The binder covers a small, alanine-rich helix on its target, a bacterial helix-turn-helix domain-containing protein, and reaches the loops nearby. All structures and binding outcomes described here are computational predictions, not measurements.

Target sequence: MAHQETGAERLLTEAEVADRLSVKRQTLQAWRARGHGPGFIKVGAAVRYSSAAVAAWLATRTVTPRVGRGGVAL

Starting binder sequence: SNLSHISPRDVSRAATISKQVLKQQGMPVSDKIIKRILDKTQEWLRENGMSGSEMELTQRILDRYEKELGEEGLRILKIVAAALIAIIADNQ

A model of the two together, with the target as the first chain:
Amino acid sequence: MAHQETGAERLLTEAEVADRLSVKRQTLQAWRARGHGPGFIKVGAAVRYSSAAVAAWLATRTVTPRVGRGGVAL
Amino acid sequence: SNLSHISPRDVSRAATISKQVLKQQGMPVSDKIIKRILDKTQEWLRENGMSGSEMELTQRILDRYEKELGEEGLRILKIVAAALIAIIADNQ
Repeated sequence: MAHQETGAERLLTEAEVADRLSVKRQTLQAWRARGHGPGFIKVGAAVRYSSAAVAAWLATRTVTPRVGRGGVAL
Repeated sequence: SNLSHISPRDVSRAATISKQVLKQQGMPVSDKIIKRILDKTQEWLRENGMSGSEMELTQRILDRYEKELGEEGLRILKIVAAALIAIIADNQ
């Protein structure tokens, strides 16, 4: 278990990101086509995501549990 | 979870990713602001370590600086912390 945390930055596949975000792969494909969603890179023909880019993008989507903005609490 | 040596390369990578995400969201910020927020994030992580999930760590960092930063600063901090924590977690 502990040795699963290797030292090199790990690139995620489209399937892994879809699972992590609980969306379909087709949703990721649509986002990329529209310039939305997590940042990605191409490795040959394959699309890959950095975990940091996914985490940072996800942070833009997360509503703060302590909602301090007046009148627009979600 | 010893963070006495957060590498400058990891910090620079977190800065780059954070700026790209902020720009995508229509919130471009200066390098000076990004650096200041990264310094706060690093300080907290050195003092508190990486115990817990990435989301729990991010929330604790937000709680620490809630009274010090305004709403926009906290939004930037959330993004910066998420990026840096993920990079550090990948390297562990």

The starting design docks through its first and fourth helices. Its Ile17, Val21, Ile79, Ala82, Ala86 and Ile87 cover the target's Ala52, Ala55, Ala56 and Thr60. At the rim, binder Arg13 pairs with target Glu9, and binder Asp90 hydrogen-bonds to target Ser51. All swaps are in the binder, and each mutant is built from and compared with the best design so far.

The first mutant changes Glu71 to Asp and Ile79 to Tyr, both in helix 4. Glu71 has no lasting contact, while Ile79 rests against target Thr60. The mutant is expected to be a much weaker binder, and no reliable pose emerges. A tyrosine ring may be too bulky beside the target helix, although the two swaps are not separated.

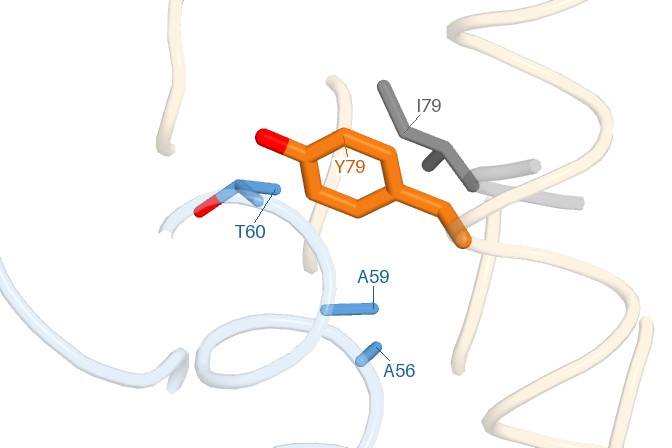
Ile79 to Tyr beside target Ala56, Ala59 and Thr60, with the old side chain gray, the new one orange and target residues blue. Throughout, dashed lines are the polar contacts of just the one model drawn; the text counts only contacts that most of the models share.

Next come Ile17 to Asn and Lys78 to Gln. Ile17 covers target Ala52 and Ala53, and Lys78 lies along target Ala59 and hydrogen-bonds to the Thr62 backbone. Weaker binding is expected, with the binder's placement uncertain. A polar amide is probably a poor partner for alanine methyl groups, and the shorter glutamine may also contribute.

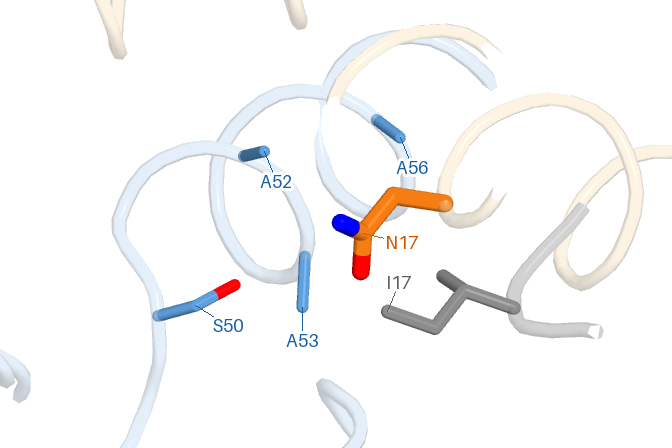
Ile17 to Asn near target Ser50, Ala52, Ala53 and Ala56.

Ala82 to Phe and Ile87 to Tyr alter the helix 4 residues that meet target Ala55 and Ala52, respectively. This pair is expected to make a far weaker binder, and it finds no dependable docking position. Two rings where the helices approach closely could hold the surfaces apart.

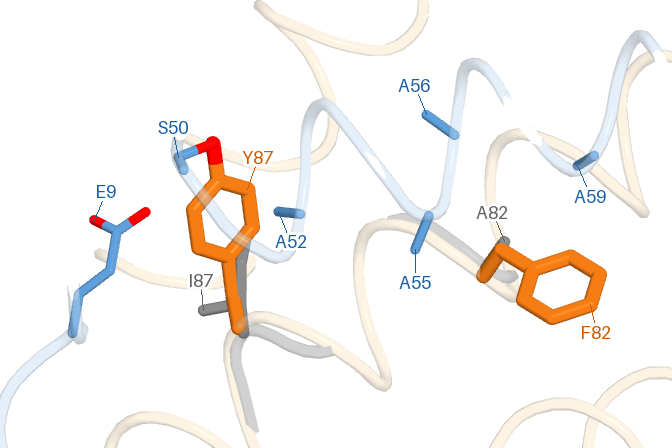
Ala82 to Phe and Ile87 to Tyr, laid onto the earlier design's pose, near target Glu9, Ala52 and Ala55.

Glu66 to Asp shortens a helix 3 residue that only grazes target Arg66, and Leu74 to Phe enlarges a helix 4 residue with no regular contact. The result is expected to be a stronger binder and becomes the best design so far. Asp66 makes a salt bridge and a backbone hydrogen bond to target Arg66 and touches target Arg69. Phe74 lies against target Thr64 and Arg66, and the backbone of binder Leu69 also bonds to that arginine. Together the swaps seem to secure the target's C-terminal tail, offering an acid for its charge and a ring for its nonpolar atoms.

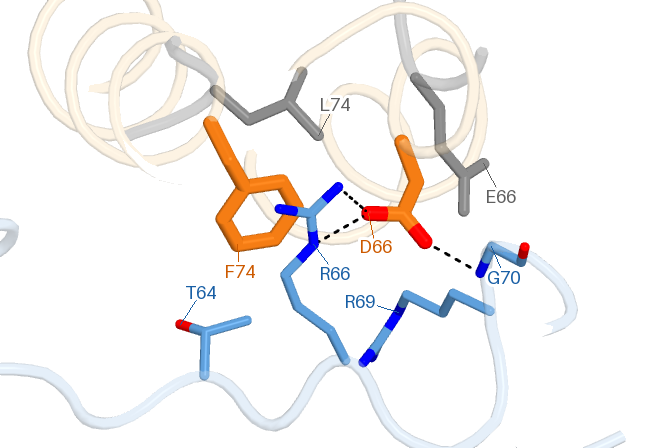
Glu66 to Asp and Leu74 to Phe with target Thr64, Arg66 and Arg69.

Another mutant combines Val11 to Ile, at a helix 1 position with no stable target contact, and Ala86 to Gly, which removes a methyl group resting on target Ala52. It is expected to bind much more weakly. Ile11 makes no contact either, and Gly86 only brushes that alanine. The cost could come from lost packing or from isoleucine disturbing the binder itself.

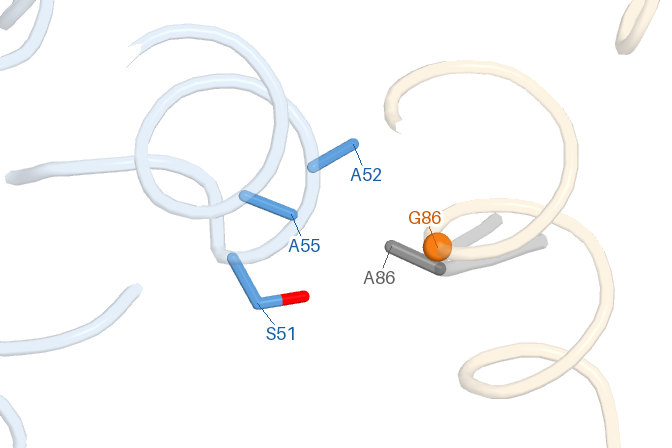
Ala86 to Gly facing target Ser51, Ala52 and Ala55.

Asp10 to Tyr changes a helix 1 residue that makes no consistent contact. It comes with Gly70 to Ser, in the loop before helix 4, where the glycine backbone bonds to target Arg66. A stronger binder is expected, and both swaps are carried forward. Tyr10 settles against target Gly7, while Ser70 touches the arginine only lightly. The ring is the likelier contributor, since glycine leaves the target backbone open to a flat side chain.

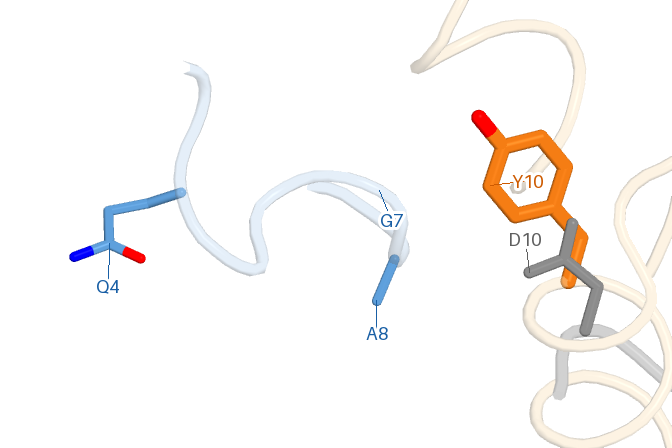
Asp10 to Tyr near target Gln4, Gly7 and Ala8.

Met55 to Phe, in helix 3, is paired with Glu71 to Thr. Met55 has no firm contact, whereas Glu71 now forms a salt bridge with target Arg66. Expected binding is about the same, and neither swap is kept. Phe55 skims target Thr62, Thr71 skims target Arg66, and binder Tyr10 adds contact with target Ala8. The lost bridge may matter little because binder Asp66 offers another acid.

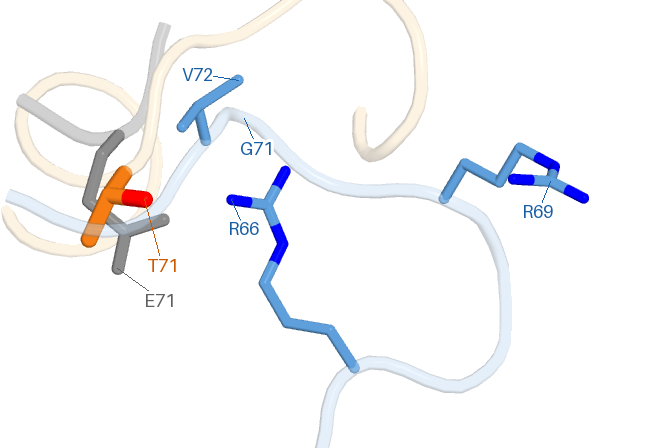
Glu71 to Thr near target Arg66, Arg69 and Val72.

Glu71 to Val replaces the same bridging residue, alongside Leu62 to Asn in helix 3, where leucine lightly touches target Thr64. This mutant is expected to bind about as well and is set aside. Neither new residue holds a contact, though binder Tyr10 gains target Ala8 and binder Ile79 gains target Ala56. Again, the bridge from Glu71 looks dispensable.

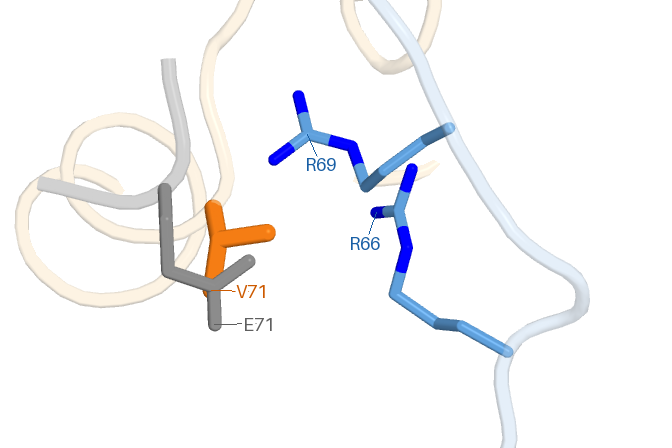
Glu71 to Val near target Arg66 and Arg69.

Arg46 to Lys and Arg60 to Lys, in helices 2 and 3, change residues that do not engage the target. They accompany Ala86 to Gly, opposite target Ala52. The mutant is expected to be a stronger binder, and all three swaps enter the best design so far. The lysines make no contact, and Gly86 grazes target Ser51 and Ala55. Binder Tyr10 gains a hydrogen bond to the target's Ala8 backbone. Binder Asp90 leaves target Glu9 and Arg10 to pair with Arg20 and lie against Ser51, while binder Arg13 loses some packing on target Glu9.

Glycine may let the end of helix 4 settle differently. However, the same swap is part of a much weaker predicted binder alongside Val11 to Ile, so its effect either depends on context or is outweighed by the other swaps.

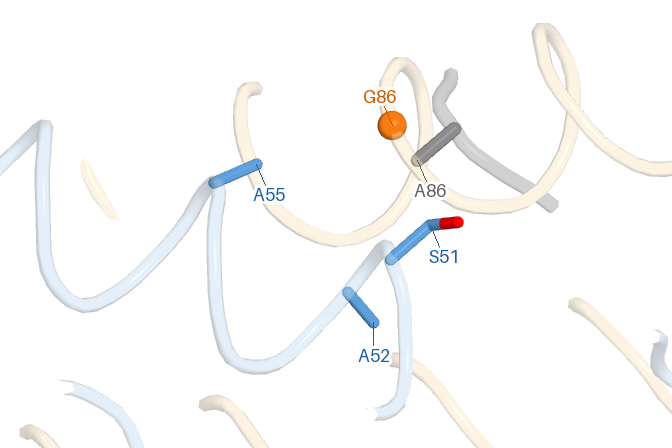
Ala86 to Gly opposite target Ser51, Ala52 and Ala55.

The next mutant carries Tyr10 to Asp, Glu54 to Ser and Gly86 to Ala. Tyr10 covers target Gly7 and Glu9 and bonds to the Ala8 backbone. Glu54, in helix 3, just reaches target Arg20 and Ala55, and Gly86 just reaches target Ser51 and Ala55. Much weaker binding is expected. Asp10 and Ser54 hold no contacts, and although Ala86 regains target Ala52, binder Asp90 loses target Arg20 and Ser51. The loss of both the tyrosine contacts and that salt bridge plausibly explains the drop.

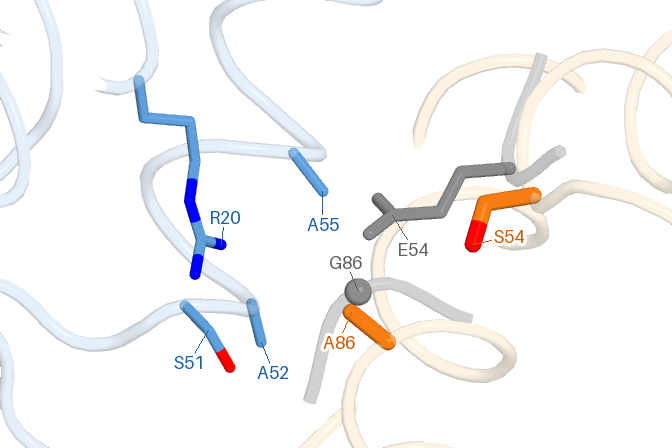
Gly86 to Ala and Glu54 to Ser with target Arg20, Ser51, Ala52 and Ala55.

Tyr10 to Leu and Glu54 to Lys revisit the ring on target Gly7 to Glu9 and the acid near target Arg20. The prediction is a far weaker binder. Leu10 fails to engage the loop, Lys54 puts a positive charge near that arginine, and binder Asp90 again loses its salt bridge. Lost packing and charge repulsion may both contribute.

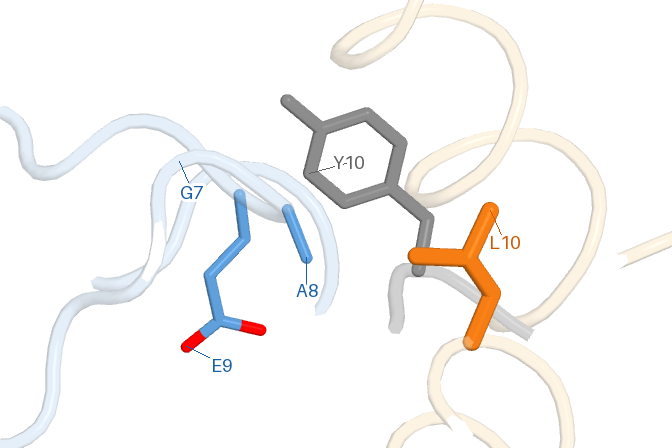
Tyr10 to Leu beside target Gly7, Ala8 and Glu9.

Val21 to Ile, Lys78 to Tyr and Ala83 to Val enlarge three residues facing the target helix. Val21 sits on target Ala56, Lys78 packs and hydrogen-bonds among target Ala59, Thr62 and Thr64, and Ala83 grazes target Ala52, Ala55 and Ala56. This mutant is expected to be a much weaker binder and has no trustworthy pose. Crowding is a likely cause, though no single swap can be blamed.

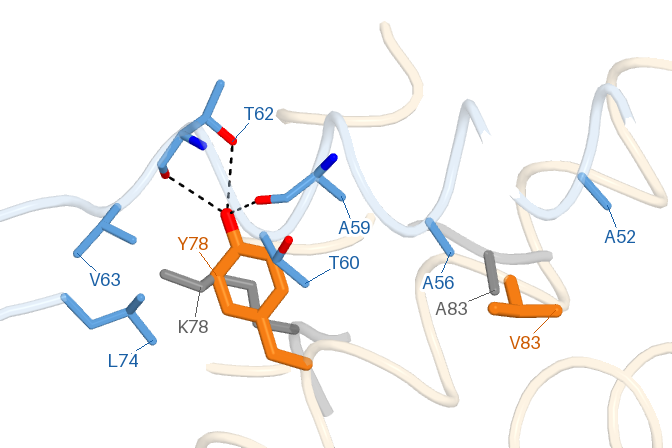
Lys78 to Tyr and Ala83 to Val near target Ala52, Ala56, Ala59 and Thr62.

Tyr10 to Phe removes the hydroxyl from the ring on the target's N-terminal loop, and Leu62 to Gln replaces a marginal contact with target Thr64. Binding is expected to weaken sharply. Gln62 keeps that light touch, but Phe10 has no lasting contact, and binder Lys78 loses target Ala59. The hydroxyl may be what holds the ring in place, through its bond to the target's Ala8 backbone, although the glutamine could share the cost.

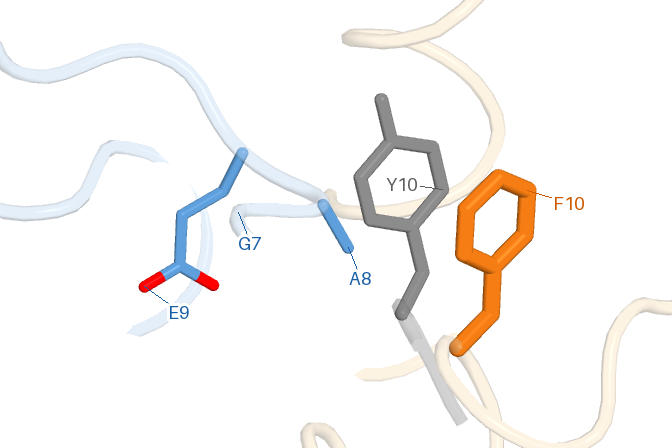
Tyr10 to Phe beside target Gly7, Ala8 and Glu9.

Lys67 to Arg changes a helix 3 residue without a regular contact, while Lys78 to His replaces the side chain bonded to target Ala59, Thr62 and Thr64. Little change in binding is expected, and the swaps are not retained. Arg67 brushes target Val72, and His78 lies against target Ala59 and Thr62 without the hydrogen bonds. Packing may therefore matter more at this position than those bonds.

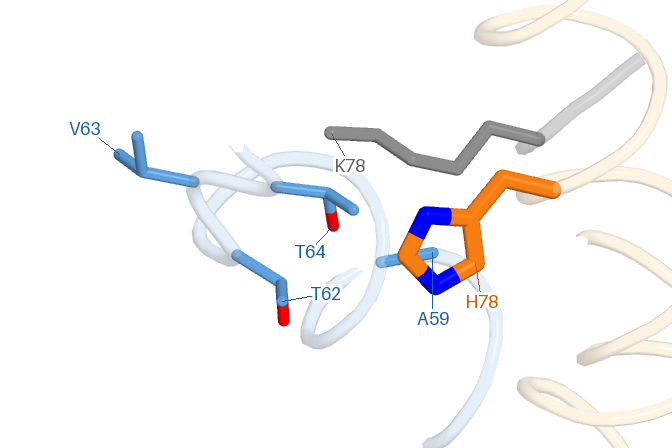
Lys78 to His with target Ala59, Thr62 and Thr64.

Ala82 to Leu and Ile87 to Tyr change residues resting on target Ala55 and, in the current design, target Glu9. The mutant is expected to be a much weaker binder, with no settled pose. Excess bulk again seems likely, but both mutants that enlarge Ala82 also carry Tyr87, so either position could be responsible.

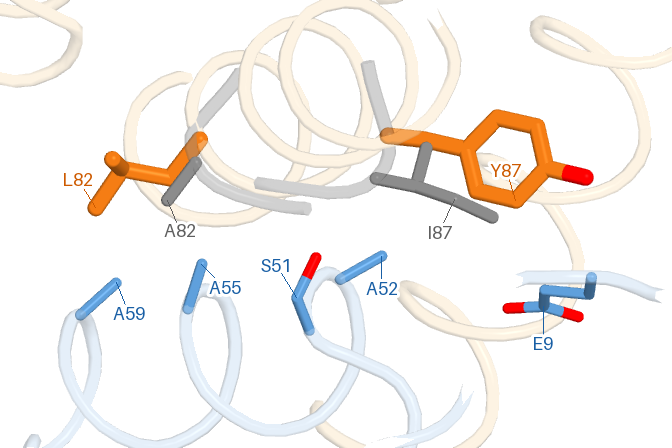
Ile87 to Tyr and Ala82 to Leu near target Glu9, Ala52 and Ala55.

Arg13 to Lys, Met55 to Glu and Ala83 to Val follow. Arg13 pairs with target Glu9, Met55 now skims target Thr62, and Ala83 sits close to the target's alanines. A far weaker binder is expected, and its position cannot be assigned with confidence. Valine's branched side chain may not fit between the helices, though the other swaps could also be costly.

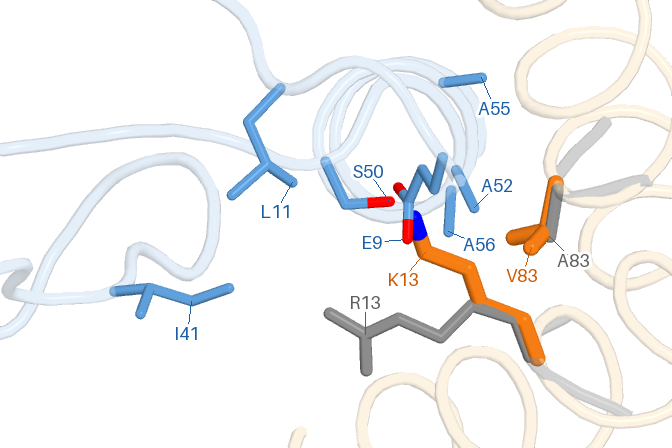
Arg13 to Lys and Ala83 to Val, laid onto the earlier design's pose, near target Glu9, Ala52, Ala55 and Ala56.

Leu62 to Gln is then combined with Phe74 to Met. The leucine grazes target Thr64, and the ring lies on target Thr64 and Arg66. Together they are expected to give a weaker binder. Neither replacement keeps a contact, and binder Asp66 and Leu69 lose their backbone bonds to target Arg66. This suggests that the rigid ring helps position the target's tail.

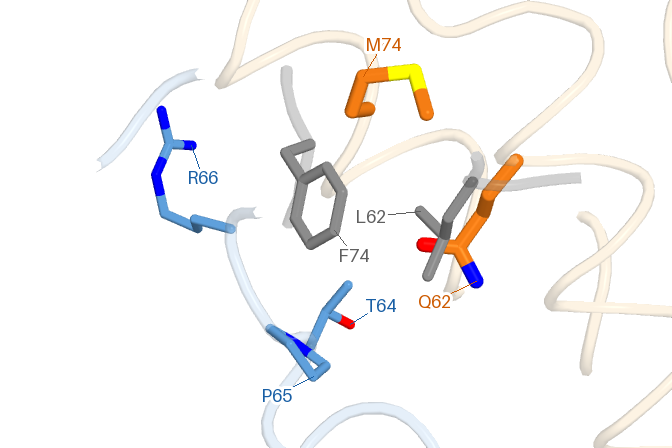
Phe74 to Met and Leu62 to Gln near target Thr64, Pro65 and Arg66.

Gln25 to Tyr alters a helix 1 contact with target Thr60, and Gly86 to Pro alters the light contact with target Ser51 and Ala55. This mutant is expected to bind far more weakly. Tyr25 still meets target Thr60 and Pro86 meets target Ala52, but the pose shifts. Binder Tyr10 loses its hydrogen bond, and binder Asp90 loses target Arg20 and Ser51. Proline, which lacks a backbone amide hydrogen, may distort helix 4.

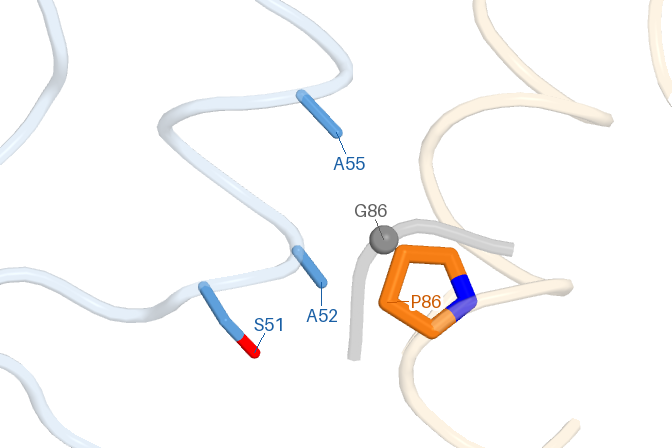
Gly86 to Pro facing target Ser51, Ala52 and Ala55.

Tyr10 to Arg and Arg13 to Lys replace the ring on target Gly7 to Glu9 and the salt bridge to target Glu9. The expectation is a much weaker binder. The new Arg10 only brushes target Gly7, Lys13 touches target Glu9 without a bridge, and binder Asn91 loses target Glu9 and Arg10. Positive charge alone apparently does not replace the fit of the earlier side chains.

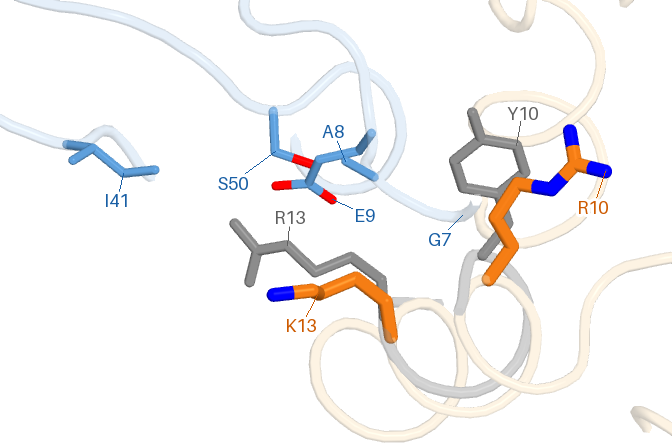
Tyr10 to Arg and Arg13 to Lys with target Gly7, Ala8 and Glu9.

The best design overall carries Asp10 to Tyr, Arg46 to Lys, Arg60 to Lys, Glu66 to Asp, Gly70 to Ser, Leu74 to Phe and Ala86 to Gly. It is expected to be a far stronger binder than the starting design, and its interface is predicted with confidence.

Final binder sequence: SNLSHISPRYVSRAATISKQVLKQQGMPVSDKIIKRILDKTQEWLKENGMSGSEMELTQKILDRYDKELSEEGFRILKIVAAALIGIIADNQ

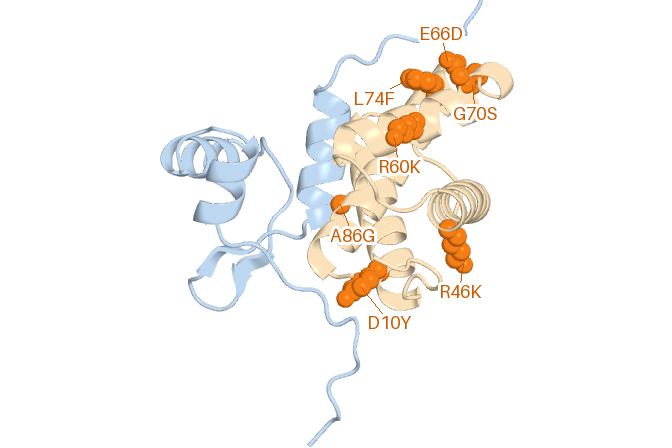
The final complex, with the target pale blue, the binder pale orange and side chains that differ from the start shown as orange spheres.

The predictions favor a compact, mostly nonpolar face against the target's alanine-rich helix, with an anchor on either side. In the center, binder Ile17, Val21 and Ile79 supply aliphatic packing, positions 82, 83 and 86 stay small, and lysine or histidine at 78 covers target Ala59. At the target's N-terminal loop, they favor binder Tyr10, for both its ring and its hydroxyl, and binder Arg13 against target Glu9. Nearby, binder Asp90 supplies an acid for target Arg20. At the target's tail, they favor binder Phe74 and Asp66, with backbone hydrogen bonds to target Arg66, while the acid at binder position 71 appears optional.

Because the swaps come in groups, the cautions are inferences. The predictions argue against added bulk at binder positions 79, 82, 83 and 87, a polar residue at 17, proline at 86, a positive charge at 54, and the loss of either aromatic anchor.